Engineer: The target is the WbuC cupin domain-containing protein, a cupin fold metalloprotein from Lentisphaerota.

Target sequence: MKIIDHEKLEELGALAVQAPRKRTHCNLHESLDAPIQRLCVTGEKETVFPPHRHRDKWELSVILKGRASVYIYHEDGSVKESFEMIPGGEALSAIEIPEGIWHNYVFRESGTTLLEVKKGPFTPIAPEDTAPFAGVKPA

Starting minibinder sequence: FSKAEEKRYLKKLEALYEKAKKEGTIKAWQKFFAFAEEIYTKFEKDPAMEAAAYEIFLKGYDEVTK

Predicted structure:
């Protein structure tokens, strides 16, 4: 049994503040082989999540703490849509991003935590599936 | 990993930054960012190496998001 309670969220927040990249992960899946990946990602307002896509994986994100923005991009790097995520509020509590969709997150509060659920097994993102759309030849 | 190998990785990341800044193409920046991720993976248990690579990564990210 794995539990994500208030104390665990506070622990992840402290770890993220101390990390060189201002982010930490807590894996709920047993191994990288798992058919469904489940993990928490905790970070800071300065944490950078470059835009990327998963060609063959949907991604479900549920906000557990804090506040985040999610950006959906066109192939040319322009913003197609954006959403605000807040636990239990008027904003989104969860979003499922279809396979092949360019997206990233921006954390708006210290210690923001997303629970991510993705099709497994783990696969590294190829170079062509990572792009800094916000700066590279935007429309 | 040896200090010499760490220096080679950081030097390559810096070279990819300079090339991407000069060319300004999506592909050049993708190579830069992908190599930063390779460093994070390869040196995941080396916080000093991660911090050094991240400093270079942030320069590239700031360049493309301004």
């Amino acid at each position: 049994m794995k539990i994500i309670d208030h104390e665990k969220l506070e622990e992840l927040g402290a770890l993220a503040v101390q990390a060189p990249r201002k982010r930490t992960h807590c894996n709920l899946h047993e191994s990288l082989d798992a058919p469904i990946q489940r993990l928490c990602v905790t970070g800071e307002k300065e944490t950078v999540f470059p835009p990327h896509r998963h060609r063959d994986k949907w991604e479900l994100s549920v906000i557990l703490k804090g506040r985040a923005s999610v950006y959906i991009y066109h192939e040319d790097g322009s913003v197609k849509e954006s959403f605000e995520m807040i636990p239990g509020g008027e904003a989104l509590s969860a979003i499922e991003i279809p396979e092949g969709i360019w997206h990233n997150y921006v954390f708006r509060e210290s210690g923001t935590t997303l629970l991510e659920v993705k099709k497994g097994p783990f696969t590294p993102i190829a170079p062509e599936d990572t792009a800094p759309f916000a700066g590279v030849k935007p429309a | 990993f040896s200090k010499a190998e760490e220096k080679r990785y950081l030097k390559k990341l810096e070279a990819l930054y300079e090339k991407a800044k000069k060319e300004g193409t999506i592909k050049a920046w993708q190579k830069f960012f992908a190599f930063a991720e390779e460093i994070y993976t390869k040196f995941e248990k080396d916080p000093a190496m991660e911090a050094a690579a991240y400093e270079i990564f942030l320069k590239g990210y700031d360049e493309v998001t301004k």

Analyst: All structures and binding outcomes discussed here are computed, not measured.

Engineer: The first trial changes tyrosine 40 to arginine, in the binder's second helix. What happens?

Analyst: It is predicted to weaken binding. Tyr40 rests against the target's Arg21, whereas the variant has no reliable docked position. Replacing an aromatic ring with a positive charge beside another arginine probably causes repulsion. The starting design remains the incumbent.

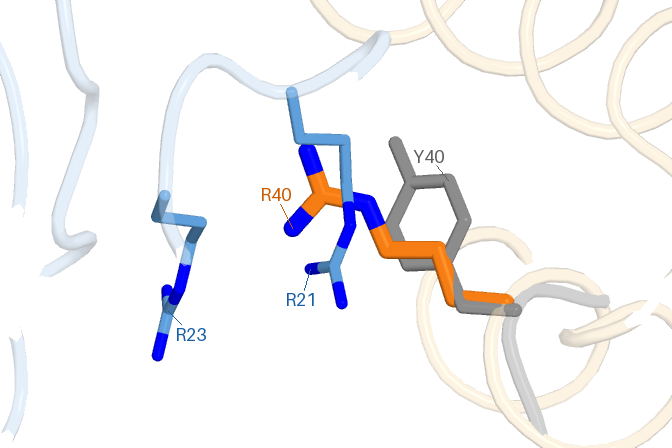
Tyrosine 40 to arginine near target Arg21 and Arg23, with the old side chain gray, the new one orange and target residues blue. Here and below, any dashes link polar atoms that lie close in one sampled model; a bond that most other predictions lack is treated as absent in the text.

Engineer: What about glutamate 37 to isoleucine with proline 47 to lysine?

Analyst: Predicted affinity decreases, so neither is kept. In the incumbent, Glu37 only grazes the target's Arg21, and Pro47 its Pro20. The variant cannot be placed with confidence, and such faint contacts do little to explain why.

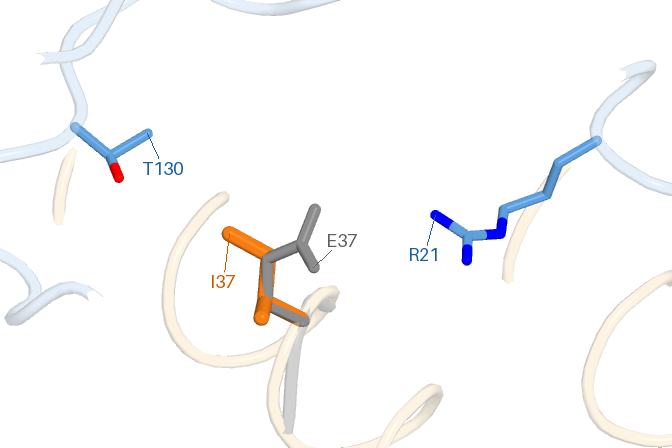
Glutamate 37 to isoleucine, shown with target Arg21 and Thr130.

Engineer: Suppose we change glycine 24 to tyrosine, glutamine 30 to methionine, tyrosine 54 to lysine and threonine 65 to histidine.

Analyst: The set is predicted to impair binding and is dropped. Gly24 and Thr65 have no stable contacts, but Gln30 lies against the target's Pro127 and hydrogen-bonds to its Thr130 backbone, while Tyr54 covers its Pro20 and Arg21. Methionine lacks glutamine's amide, and lysine brings positive charge near Arg21. Either might explain why no dependable complex emerges.

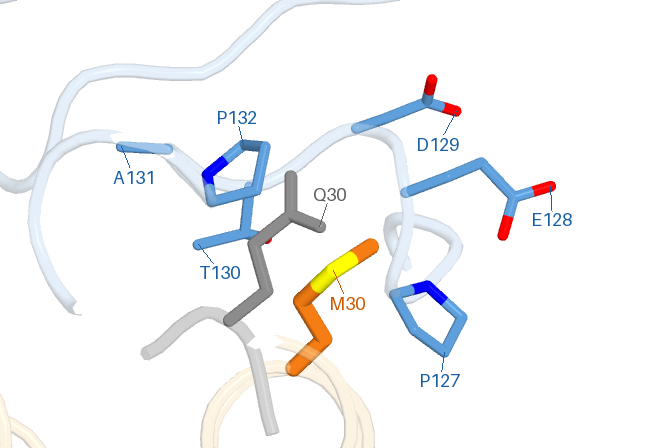
Glutamine 30 to methionine beside the target stretch from Pro127 to Pro132.

Engineer: And isoleucine 26 to asparagine, glutamine 30 to arginine, glutamate 50 to glutamine and alanine 51 to serine?

Analyst: The modelled interaction gets weaker, and the incumbent stands. Ile26 makes no lasting contact, but Gln30 is again replaced, Glu50 gives up the charge behind its salt bridge to the target's Arg21, and Ala51 turns polar against the target's Pro20. With the docking uncertain, I cannot separate these effects.

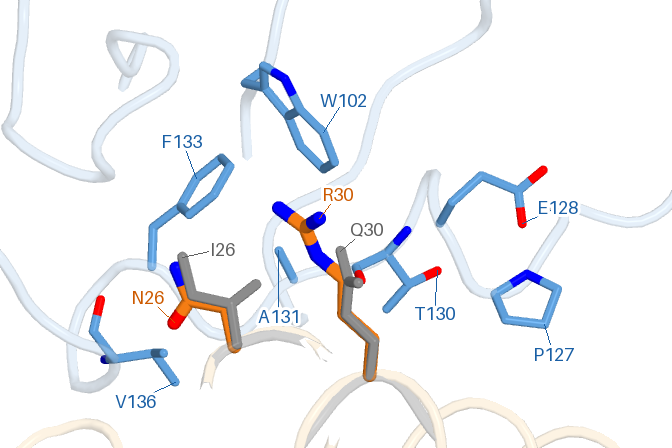
Glutamine 30 to arginine and isoleucine 26 to asparagine, with target residues including Pro127, Thr130 and Phe133.

Engineer: How do proline 47 to lysine and alanine 48 to serine fare, in the third helix?

Analyst: They are predicted to be harmless, but bring no clear gain and are not kept. Lys47 leans on the target's Pro20 more than proline does, position 48 stays out of contact, and binder Glu50 gains a hydrogen bond to the Arg21 backbone. Since Lys47 is tolerated here, the change at 37 becomes the likelier cause of the second trial's loss.

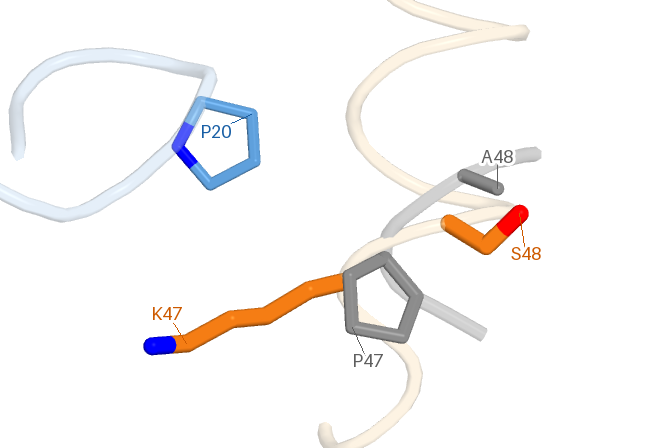
Proline 47 to lysine and alanine 48 to serine near target Pro20.

Engineer: Next come lysine 7 to arginine, lysine 31 to glutamate, proline 47 to lysine and valine 64 to phenylalanine.

Analyst: Predicted affinity increases greatly, making this the incumbent. Val64 has a backbone hydrogen bond to the target's Gly135; Phe64 instead sits against its Pro132 and Phe133, a nonpolar surface suited to a ring. Position 31, previously out of contact, reaches the target's Pro127. Arg7 makes no steady contact, and Lys47 just brushes the target's Gln18 and Pro20.

Binder Phe33, Glu37 and Thr41 also gain packing on the target's Thr130, Ile125 and Phe122, respectively. The second helix seems better seated, though no single change can take the credit.

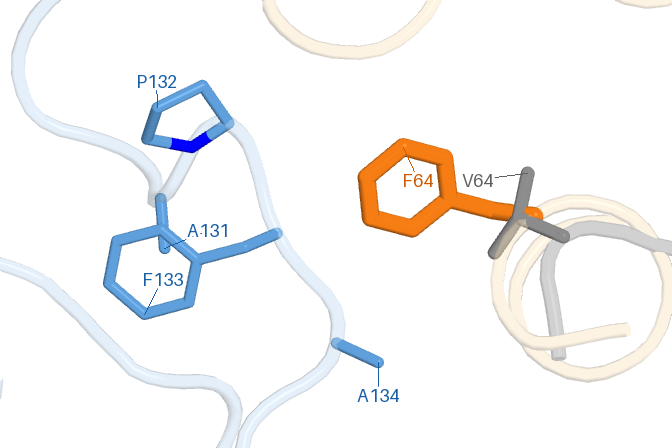
Valine 64 to phenylalanine beside target Ala131, Pro132, Phe133 and Ala134.

Engineer: From that design, what do glutamate 50 to glutamine and tyrosine 61 to tryptophan do?

Analyst: They are predicted to weaken binding severely, and are discarded. Glu50 holds the target's Arg21 through a salt bridge and a bond to its backbone, while Tyr61 fits against the target's Val48 and Lys137. The variant finds no convincing placement, perhaps because of the lost charge, the larger ring or both.

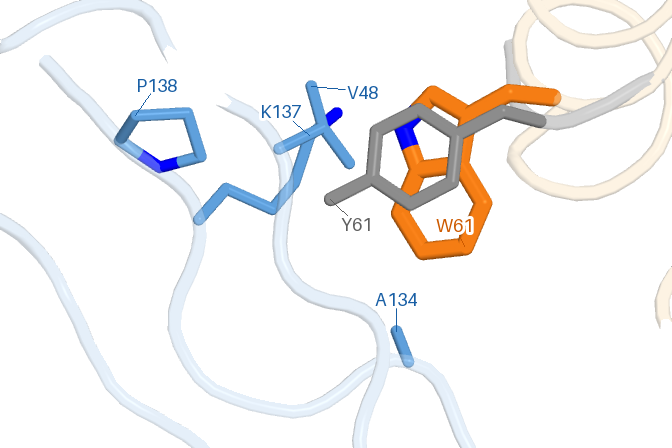
Tyrosine 61 to tryptophan among target Val48, Ala134, Lys137 and Pro138.

Engineer: Consider alanine 51 to phenylalanine, tyrosine 54 to glutamine, tyrosine 61 to phenylalanine and phenylalanine 64 to valine.

Analyst: The modelled interaction gets much weaker, so the incumbent stays. A bulky ring replaces Ala51 against the target's Pro20, Tyr61 loses its hydroxyl, and the rings covering the target's Pro20 and Arg21, and its Pro132 and Phe133, disappear. No trustworthy complex results. Crowding and lost packing are both plausible causes.

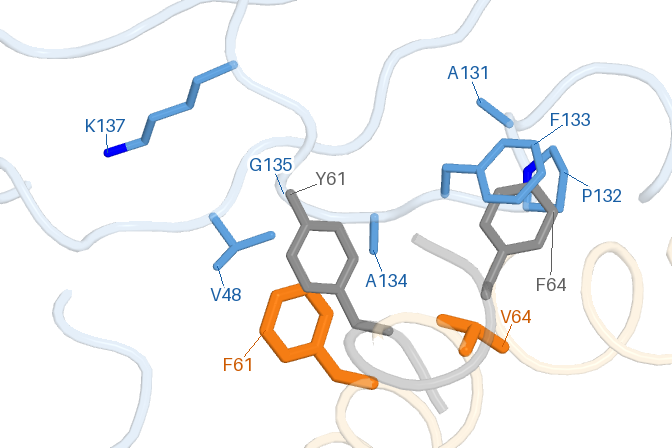
Tyrosine 61 to phenylalanine and phenylalanine 64 to valine, with target residues including Val48, Pro132, Phe133 and Lys137.

Engineer: What if we change glutamate 37 to arginine and glutamate 50 to arginine?

Analyst: That is predicted to be very harmful, and is not carried forward. Glu37 lies on the target's Ile125, and Glu50 pairs with its Arg21. The variant's placement is unresolved, but reversing both charges plausibly turns attraction to Arg21 into repulsion.

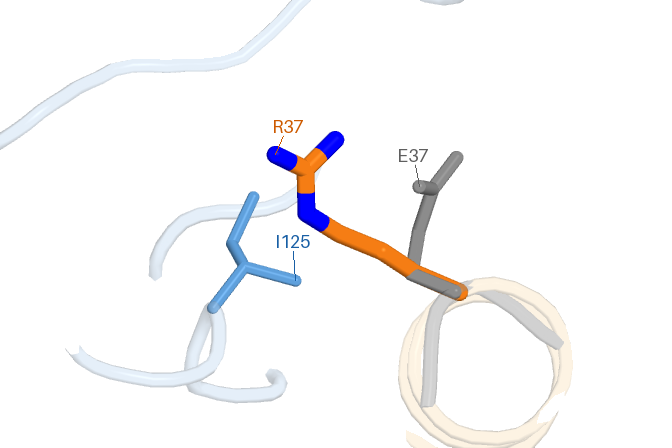
Glutamate 37 to arginine next to target Ile125.

Engineer: How about glutamine 30 to isoleucine, glutamate 31 to glutamine, tyrosine 40 to tryptophan and phenylalanine 64 to tyrosine?

Analyst: Predicted affinity falls steeply, and all are dropped. The original residues all touch the target: Gln30 and Glu31 at Pro127, Tyr40 at Arg21, and Phe64 at Pro132 and Phe133. No firm docking survives. Isoleucine's side chain cannot hydrogen-bond to the target's Thr130, and the enlarged rings may fit poorly, but the causes are entangled.

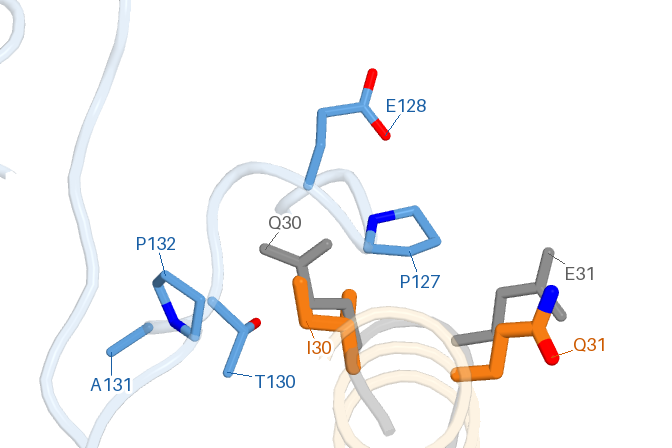
Glutamine 30 to isoleucine and glutamate 31 to glutamine near target Pro127, Glu128 and Thr130.

Engineer: What does glutamate 44 to isoleucine do alone, in the loop after the second helix?

Analyst: It is predicted to impair binding sharply, so Glu44 stays. Glutamate hydrogen-bonds to His25 on a target strand, and with isoleucine the binder has no reliable position. A branched hydrocarbon cannot supply that bond and may also suit the loop poorly.

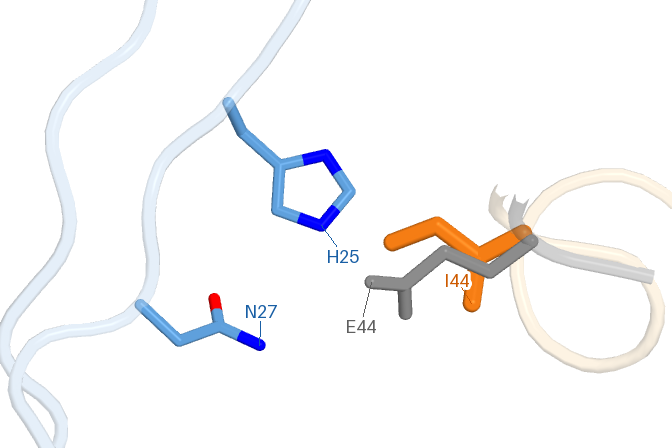
Glutamate 44 to isoleucine beside target His25 and Asn27.

Engineer: Now take arginine 7 to lysine, glutamate 31 to alanine, aspartate 46 to asparagine and phenylalanine 64 to valine.

Analyst: These are predicted to weaken binding, leaving the incumbent in place. Positions 7 and 46 remain out of contact. Ala31 scarcely reaches the target's Pro127, and Val64 touches its Phe133 and Ala134 but misses Pro132. Binder Gln30 gains a backbone hydrogen bond to Thr130 and Tyr61 picks up Ala134, apparently too little to offset the smaller side chains at 31 and 64.

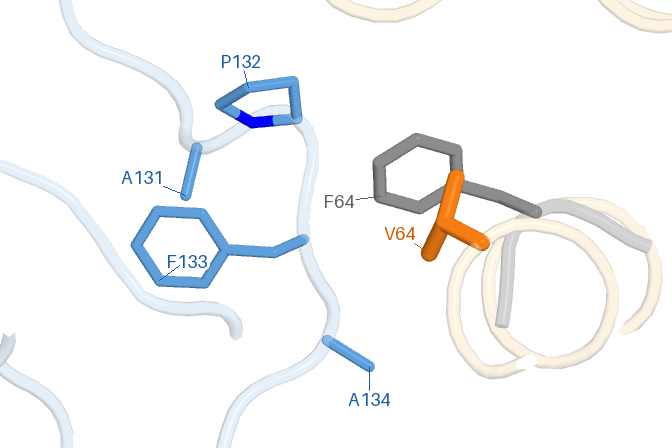
Phenylalanine 64 to valine against the target stretch from Ala131 to Ala134.

Engineer: And tyrosine 40 to phenylalanine with lysine 45 to asparagine?

Analyst: The pair is predicted to improve binding, and both enter the incumbent. Phe40 rests on the target's Arg21 just as tyrosine does, suggesting that the ring matters and the hydroxyl is dispensable. Loop position 45 has no steady contact before or after. The contacts do not explain the gain or show which change provides it.

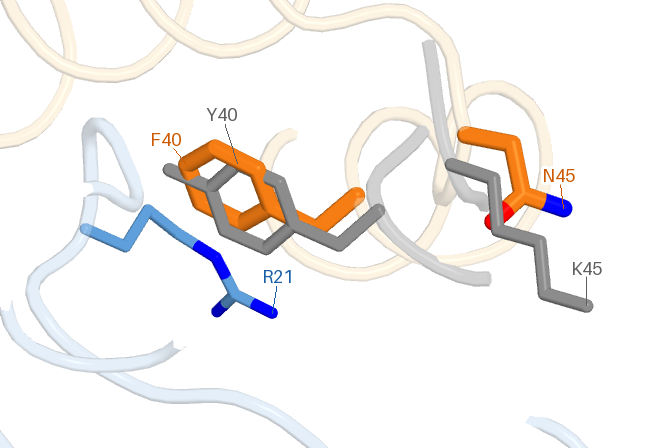
Tyrosine 40 to phenylalanine and lysine 45 to asparagine, with target Arg21.

Engineer: What follows from alanine 34 to glutamine, in the second helix?

Analyst: The modelled interaction gets far weaker, so alanine is retained. Both residues touch the target's Pro127, but with glutamine, binder Glu31 loses Pro127 and Glu37 loses Ile125, although Glu44 regains its bond to the target's His25. The longer side chain probably props the helix away from this loop.

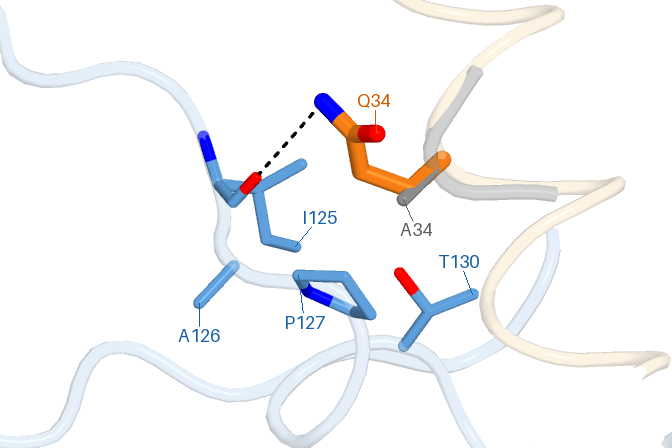
Alanine 34 to glutamine beside target Ile125, Ala126, Pro127 and Thr130.

Engineer: What about glutamate 18 to aspartate and aspartate 46 to serine?

Analyst: Predicted affinity is essentially unchanged, as is the incumbent. Neither position, one in the first helix and one in a loop, engages the target with either residue, which fits the neutral result.

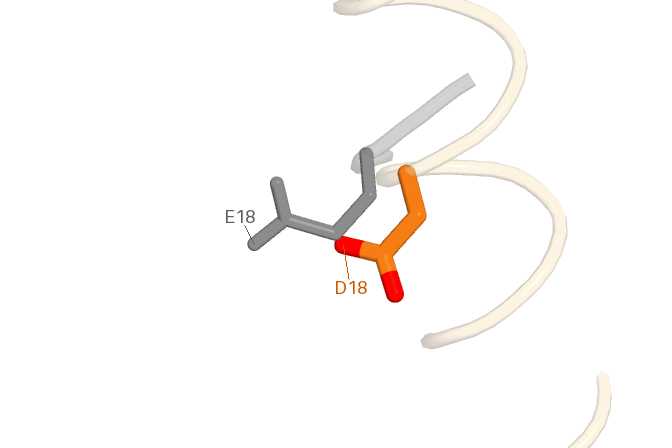
Glutamate 18 to aspartate, with no target residue close enough to be drawn.

Engineer: How does glutamate 38 to leucine fare, in the second helix?

Analyst: It is predicted to strengthen binding, and joins the incumbent. Glu38 has no stable contact, whereas Leu38 settles against the target's Pro124, probably because a nonpolar side chain suits the proline ring. Binder Glu44 also gains a hydrogen bond to the target's Asn27. Glu50 loses its salt bridge to Arg21, so that pairing appears dispensable here.

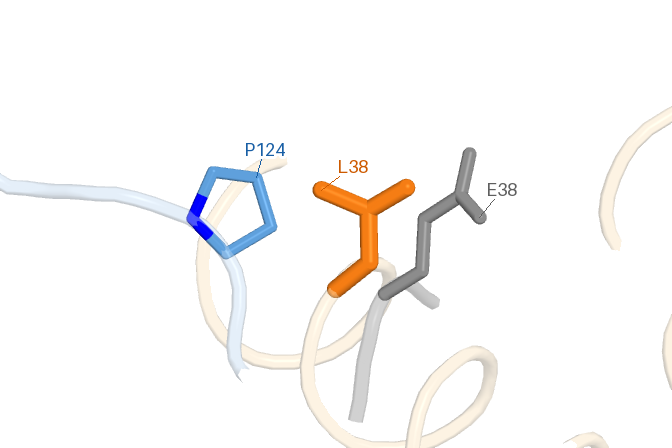
Glutamate 38 to leucine next to target Pro124.

Engineer: Suppose we change glutamate 31 to isoleucine, leucine 38 to phenylalanine, tyrosine 61 to tryptophan and threonine 65 to tryptophan.

Analyst: Together they are predicted to be very harmful, and none is kept. Ile31 still meets the target's Pro127, but Phe38 loses its Pro124. Trp61 keeps the target's Val48 while trading Lys137 for Pro50. Thr65 touches the target's Ala134 and Lys137 and hydrogen-bonds to the latter; Trp65 touches Gly135 and Lys137 without that bond. Although binder Phe33 gains the target's Pro132, the extra bulk seems to displace useful contacts.

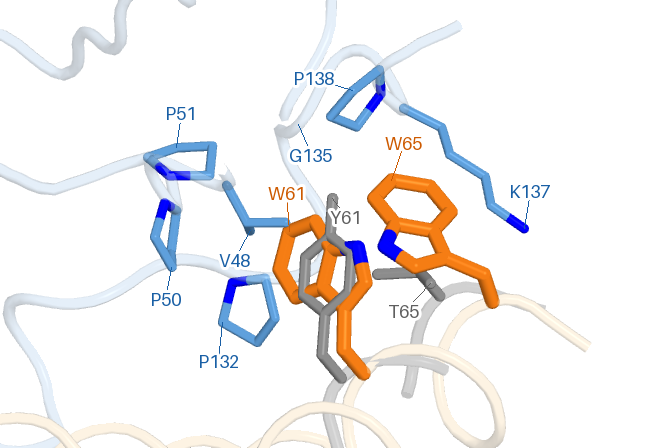
Threonine 65 to tryptophan and tyrosine 61 to tryptophan, with target residues including Val48, Pro50, Gly135 and Lys137.

Engineer: And glutamate 50 to tryptophan, in the third helix?

Analyst: Predicted affinity decreases drastically, so glutamate stays. Even without its salt bridge, Glu50 lies against the target's Pro20 and Arg21 and hydrogen-bonds to the Arg21 backbone. The variant cannot be docked confidently, probably because tryptophan is too bulky and cannot accept that bond.

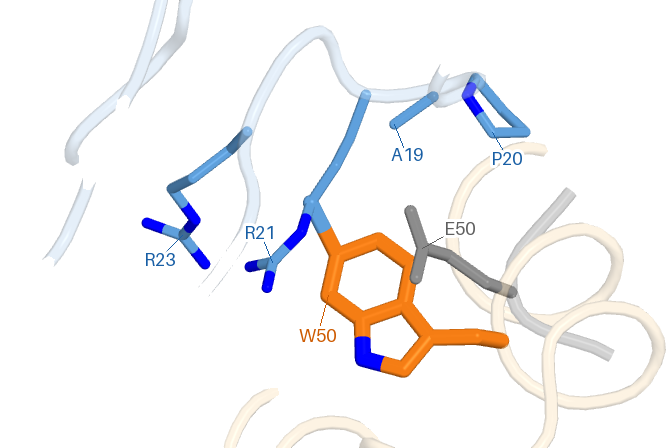
Glutamate 50 to tryptophan near target Ala19, Pro20, Arg21 and Arg23.

Engineer: Which design comes out best overall?

Analyst: The incumbent carrying Arg7, Glu31, Leu38, Phe40, Asn45, Lys47 and Phe64. Its interface is confidently modelled, and it is predicted to bind far better than the start.

Final sequence: FSKAEERRYLKKLEALYEKAKKEGTIKAWQEFFAFAELIFTKFENDKAMEAAAYEIFLKGYDEFTK

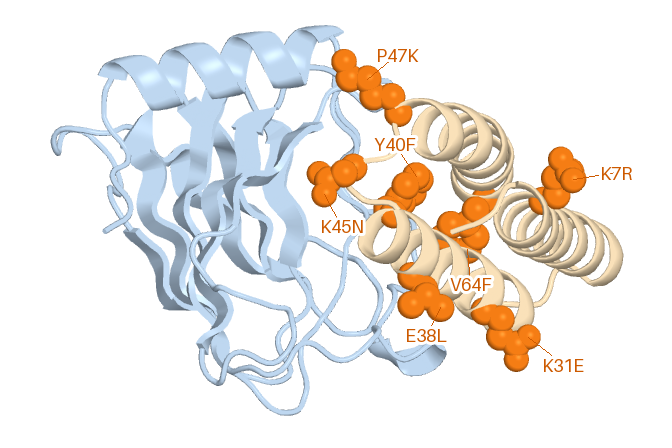
The whole final complex, with the target pale blue, the binder pale orange and side chains that differ from the start as orange spheres.

Engineer: What does this target want from a binder?

Analyst: Along the target's Phe122 to Phe133, the predictions favor a close-fitting helix: small Ala34 against Pro127, nonpolar Leu38 on Pro124, and Gln30 bonding to the Thr130 backbone, supported by packing from Glu31, Phe33, Glu37 and Thr41. Around the target's Pro20 and Arg21, they favor rings at binder positions 40 and 54, small Ala51 and hydrogen-bonding Glu50. Binder Glu44 supplies a polar partner for the target's His25 or Asn27.

Further along the third helix, Phe57 and Tyr61 cover the target's Val48, Phe64 covers its Pro132 and Phe133, and Thr65 bonds to its Lys137. The clearest predicted warnings, each from a lone change, are arginine at 40, glutamine at 34, isoleucine at 44 and tryptophan at 50. Replacing Gln30, enlarging Tyr61 and shrinking Phe64 also look unfavorable, though that evidence comes only from combined changes.